Nanobody variants against a DUF3224 domain-containing protein

This site on a DUF3224 domain-containing protein from the Terrabacteria group posed a mixed chemical problem. Much of it consisted of glycine, alanine and threonine, which offer little side chain to grip, while the acidic and aromatic residues among them call for quite different partners.

Target sequence: MSVKASGTFDVTGWDEQAKDTRPDGTVVTRVRVTKTFHGDLAGTSVTEIQTVTTAAGPTAYVGVECFEGTLHGRKGTFVLQHSAGNDAAGEEWLRWQIVSTSGTGALAGLHGEGQITVDGDGRHFYALDYELP

Starting nanobody: QVQLVESGGGMVQPGGSLRLSCAASGFAIKFYIMSWVRRAPGKGPEWVSTIRGKRGTTNYADSVKGRFTISRDNAKNTLYLQMNSLKPEDTALYYCAARRFLEPDIHWGQGTQVTVSS

All structures and outcomes here were computed predictions, not laboratory measurements. Numbering runs sequentially along each chain rather than by an antibody scheme.

In the starting model, CDR1 lay against target G57, P58 and A88, CDR2 reached the acidic E91 and E92, and CDR3 met the aromatic W14 and Y61. Each design was built on and compared with the reference, meaning the best design so far, initially the starting nanobody.

1. R52->N/E103->V was predicted to weaken binding greatly. Binder R52 had formed a salt bridge with target E92 and a hydrogen bond to the V118 backbone, while binder E103 had rested on target W14. The variant could not be placed reliably, and neither edit could be blamed alone.

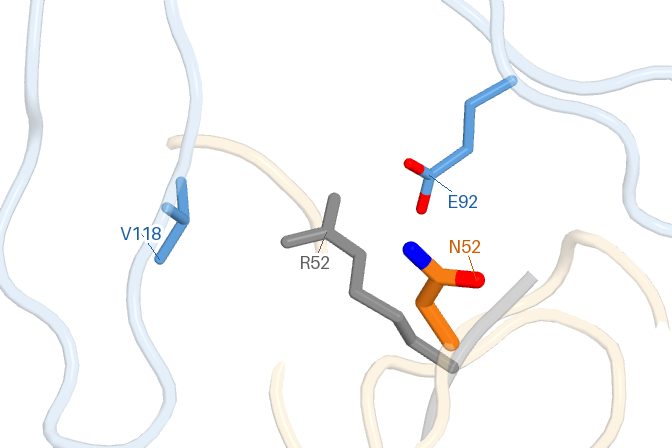
R52->N near target E92 and V118, with the old side chain gray, the new one orange and target residues blue. These views use one predicted model apiece and draw its polar contacts as dashes; the discussion ignores those that don't recur across predictions.

2. K30->L/F31->L was expected to enhance affinity. Binder position 30 traded a hydrogen bond to the target A88 backbone for packing against A89 and G90, plausibly a good surface for leucine. Binder L31 kept most of the phenylalanine's contacts. Both edits were carried into the new reference.

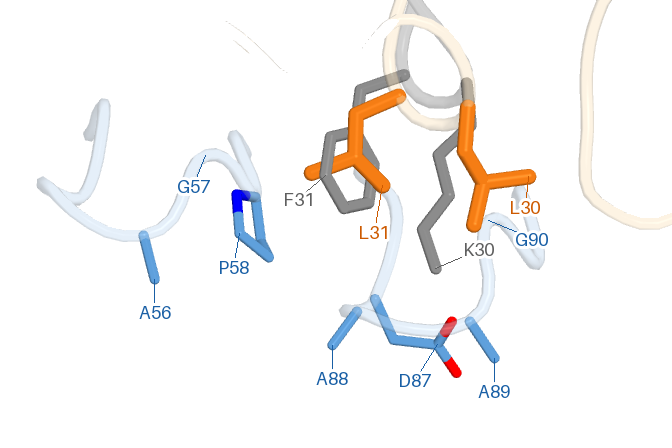
K30->L/F31->L beside target G57, P58 and A88 to G90.

3. With L30->P/P104->L, binding was predicted to weaken. Binder P30 only grazed target A89 and G90, whereas binder L104 still lay on target W14. Poorer loop packing may have outweighed contacts gained elsewhere in CDR3, though the edits were not separated.

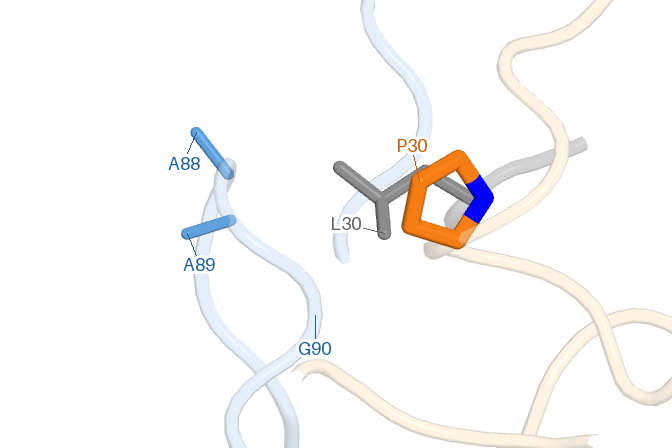
L30->P next to target A88, A89 and G90.

4. R52->T/P104->L was expected to reduce affinity sharply. It replaced the arginine paired with target E92 and the proline against target W14. No trustworthy arrangement of the complex emerged, so the lost charge pair was only a possible cause.

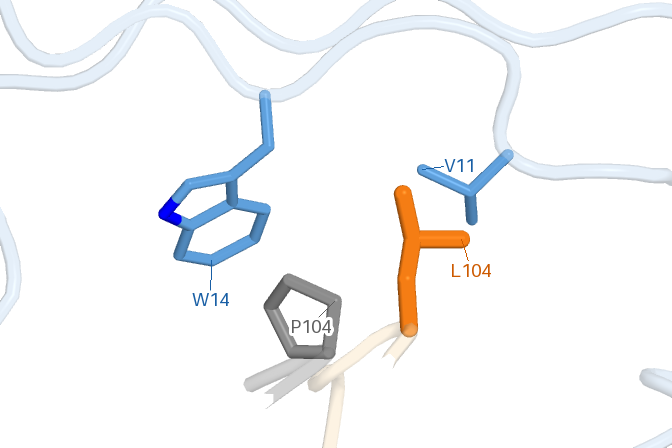
P104->L with target V11 and W14.

5. On its own, K54->F was predicted to weaken binding severely. Binder K54 had run along target A89 to E91, making a backbone hydrogen bond with G90 and a salt bridge with E91. The variant's placement was uncertain, but a rigid, uncharged ring probably substituted poorly for that flexible cation.

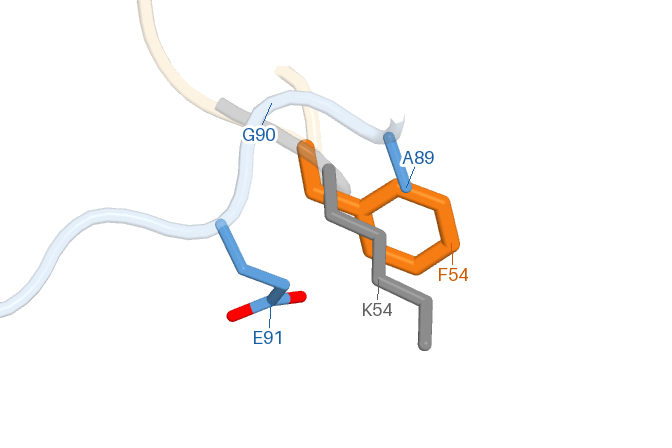
K54->F alongside target A89, G90 and E91.

6. L31->F/D105->E left predicted affinity essentially unchanged. Binder F31 added contact with target G90 but lacked the backbone hydrogen bond to N86. Neither acid at binder position 105 engaged the target consistently. The reference stood.

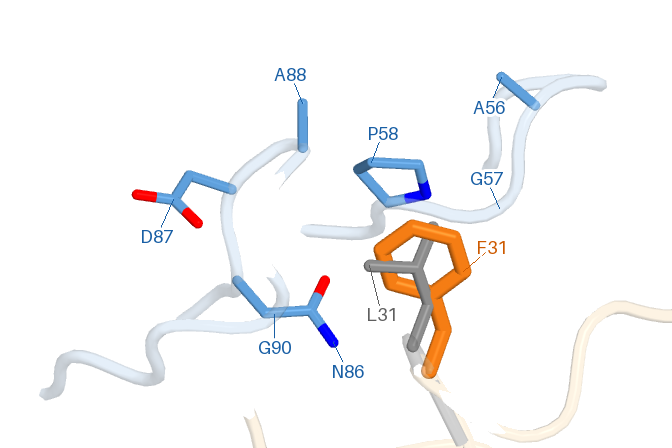
L31->F among target G57, P58, N86, A88 and G90.

7. L31->G was expected to reduce affinity drastically. Glycine removed the side chain that had fitted against target G57, P58 and A88, and may also have loosened CDR1. No dependable model was available to distinguish these effects.

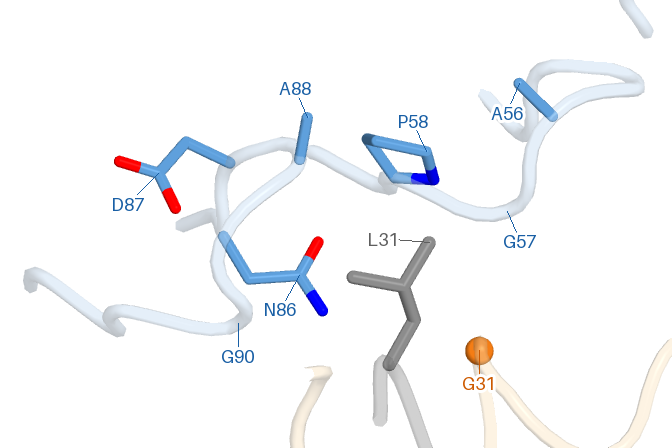
L31->G facing target G57, P58 and A88.

8. Much weaker binding was predicted for L31->N/G53->H. The pair made a nonpolar contact polar and added bulk where binder G53 had skimmed target G90 and E92. Either could have hurt, and the bound geometry remained unresolved.

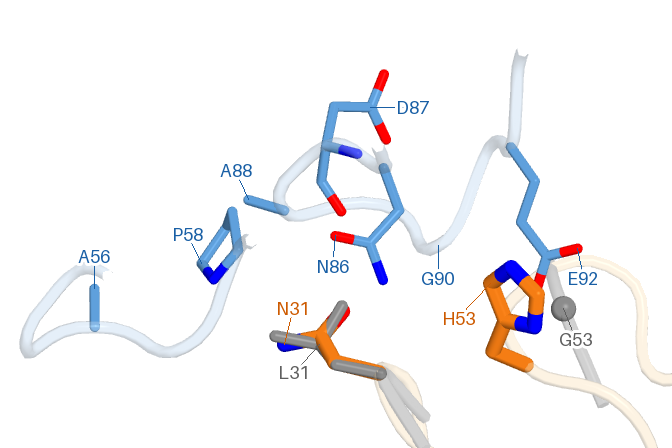
L31->N/G53->H laid onto the reference's pose, near target P58, A88, G90 and E92.

9. I33->W was predicted to strengthen binding greatly. Binder I33 had made no lasting contact, but tryptophan packed against target E92 and V118 and hydrogen-bonded to E92. Its broad ring and NH donor apparently suited this partly acidic, partly nonpolar patch, even though binder R52 lost its salt bridge there. This design became the reference.

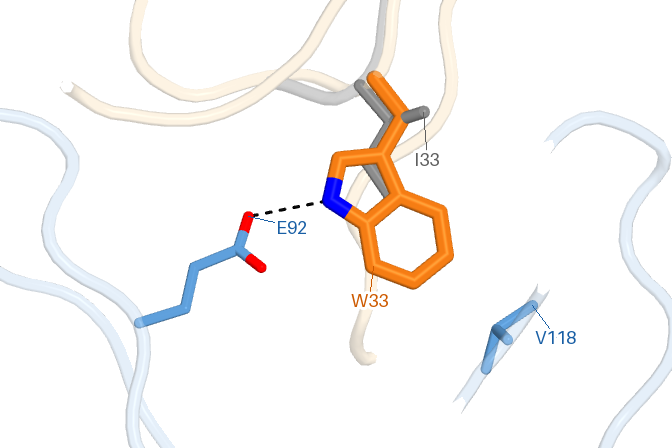
I33->W with target E92 and V118.

10. K54->Y was expected to reduce affinity substantially. Tyrosine still touched target G90 and E91 but lost the A89 contact and the backbone hydrogen bond with G90. Together with design 5, this suggested that the spot favored lysine's flexibility or charge over an aromatic ring.

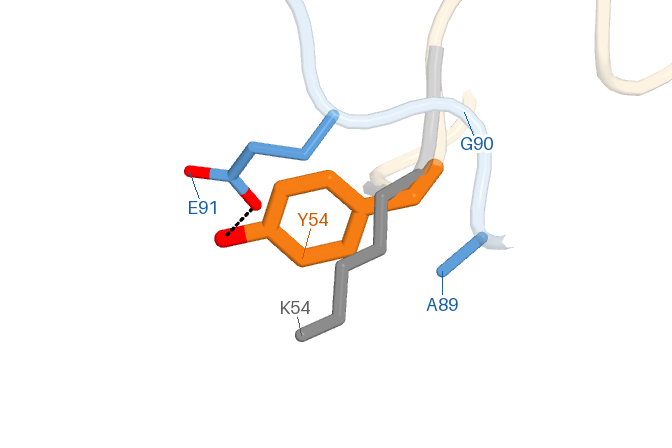
K54->Y beside target A89, G90 and E91.

11. For Y32->F/W33->L, the prediction was far weaker binding. Binder position 32 had no stable target contact before or after, while leucine at 33 gave up the hold on target E92 and V118. The binder's R52 salt bridge returned but evidently did not compensate.

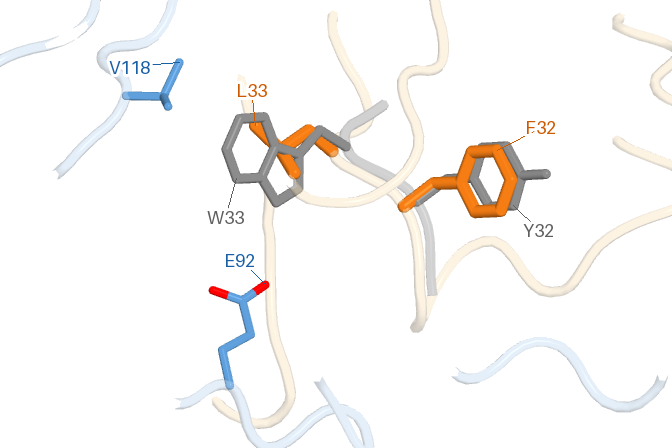
Y32->F/W33->L shown with target E92 and V118.

12. L31->F alone was expected to leave affinity about the same. The ring again reached target G90, while binder L102 lost contact with target A84. Leucine and phenylalanine seemed interchangeable here, and the reference kept L31.

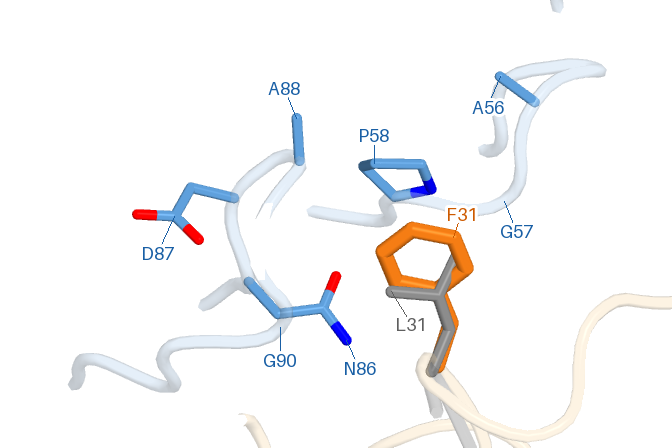
L31->F near target G57, P58, A88 and G90.

13. R52->F/R100->T was predicted to weaken binding markedly. Binder R52 had hydrogen-bonded to the target V118 backbone, and binder R100 had leaned on target T53. Neither replacement held a contact, and new packing elsewhere in CDR3 did not appear to offset the combined loss.

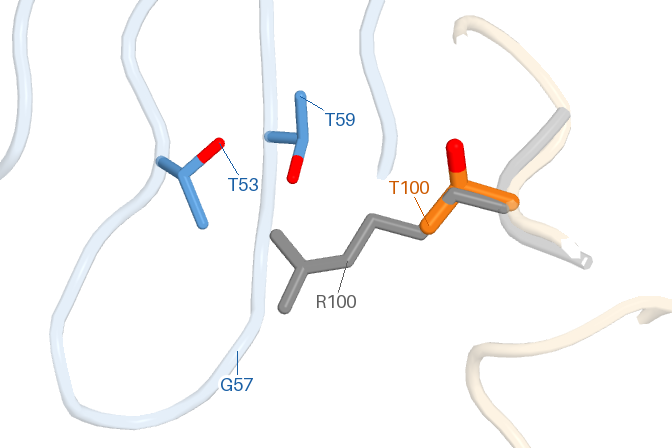
R100->T with target T53, G57 and T59.

14. Reduced affinity was expected from R52->H. Histidine hydrogen-bonded to target E92 instead of the V118 backbone, and binder W33 stopped packing against that glutamate. Arginine's length probably let it reach the backbone without disturbing the tryptophan.

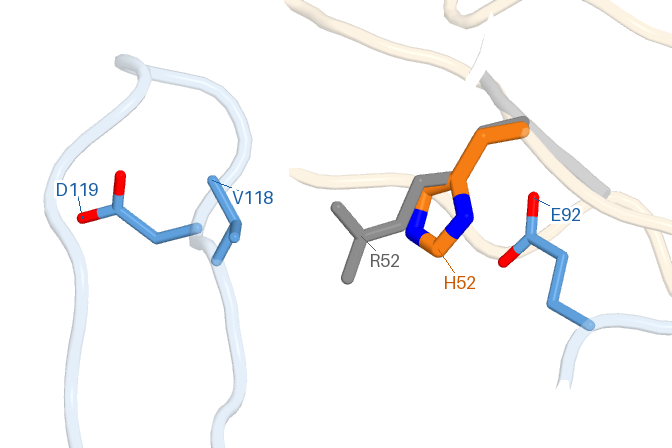
R52->H near target E92, V118 and D119.

15. L31->F/W33->H was predicted to weaken binding. Binder H33 preserved the hydrogen bond to target E92 but not the packing against E92 and V118. Since L31->F alone had been neutral, the smaller ring at 33 was the likely cause.

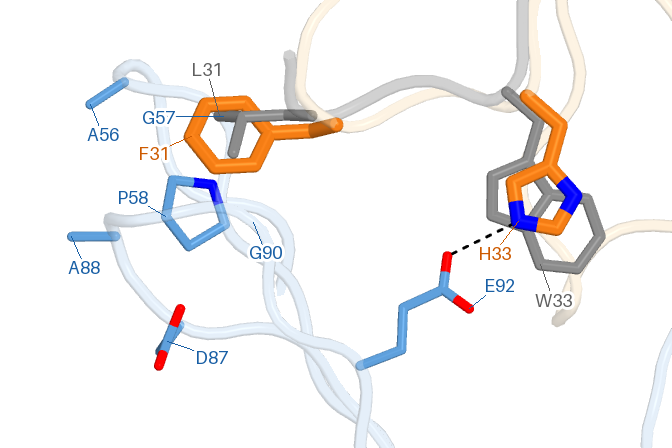
L31->F/W33->H with target G57, P58, A88, G90 and E92.

16. By itself, W33->L was expected to reduce affinity steeply. Leucine again failed to engage target E92 and V118, so this edit was enough to account for design 11. Histidine's milder penalty suggested that the hydrogen bond and the ring's packing both contributed.

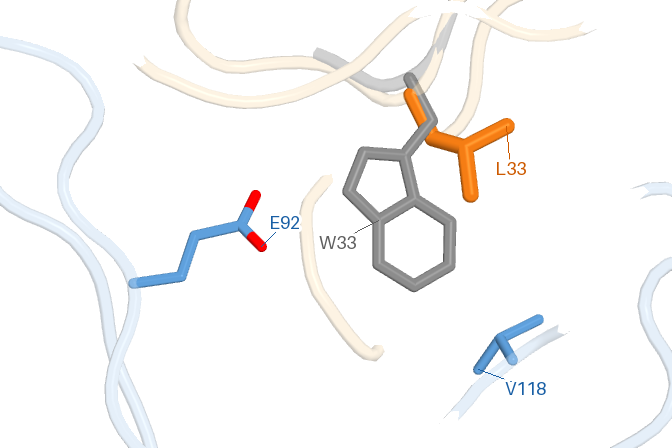
W33->L opposite target E92 and V118.

17. Binding was predicted to weaken with G53->N. Like glycine, asparagine only brushed target G90 and E92, so its own contacts did not explain the result. The neighboring binder K54 lost its packing against target G90, hinting at a shift in the CDR2 turn.

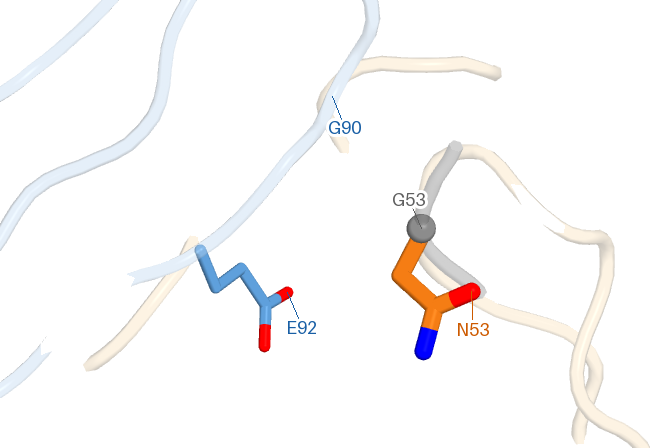
G53->N beside target G90 and E92.

18. L31->F/E103->R was expected to enhance affinity. Binder E103 had hardly met the target, whereas arginine formed a salt bridge with target E16 and lay against T53. Binder R100 also gained a hydrogen bond to the target T54 backbone. Given the neutral design 12, the charge reversal probably supplied the gain. Both edits were kept.

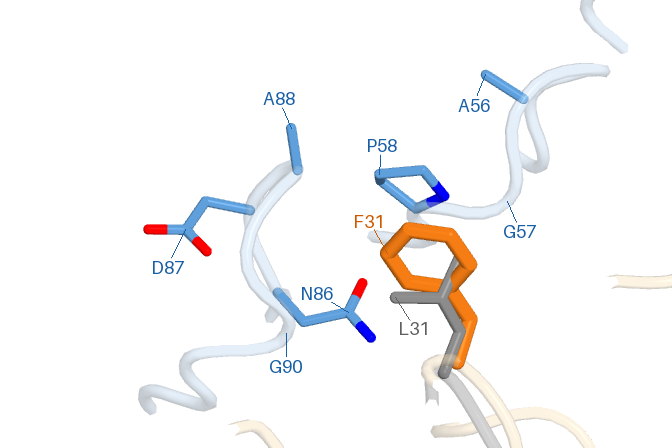
L31->F amid target G57, P58, A88 and G90.

Design 18 was the best overall, with a confidently modelled interface and much stronger predicted binding than the start. Its net edits were K30->L/I33->W/E103->R, since position 31 had returned to phenylalanine.

Final nanobody: QVQLVESGGGMVQPGGSLRLSCAASGFAILFYWMSWVRRAPGKGPEWVSTIRGKRGTTNYADSVKGRFTISRDNAKNTLYLQMNSLKPEDTALYYCAARRFLRPDIHWGQGTQVTVSS

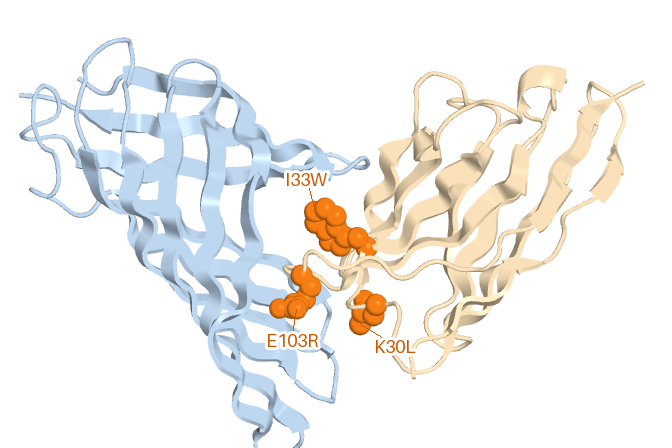
The final complex, with the target pale blue, the binder pale orange and side chains that differ from the start as orange spheres.

In the binder's CDR1, the predictions favored tryptophan at 33, which both covered target V118 and donated a hydrogen bond to E92. They also favored nonpolar side chains against the target's small residues: leucine at 30 on target A89 and G90, and leucine or phenylalanine at 31 on target G57, P58 and A88.

In CDR2 and CDR3, they favored long, positive side chains near the target's acids and exposed backbone: arginine at 52 for the target V118 backbone, lysine at 54 along target A89 to E91, and arginine at 103 opposite target E16. Binder W47, T50, R55, N59, R100, F101, L102 and P104 completed the modelled interface, though none was varied alone.

The predictions argued against smaller residues at binder position 33, glycine at 31, aromatic rings at 54, and replacing R52 or G53. Proline at 30, asparagine at 31, threonine at 100 and leucine at 104 also looked best avoided, but that evidence came only from paired edits.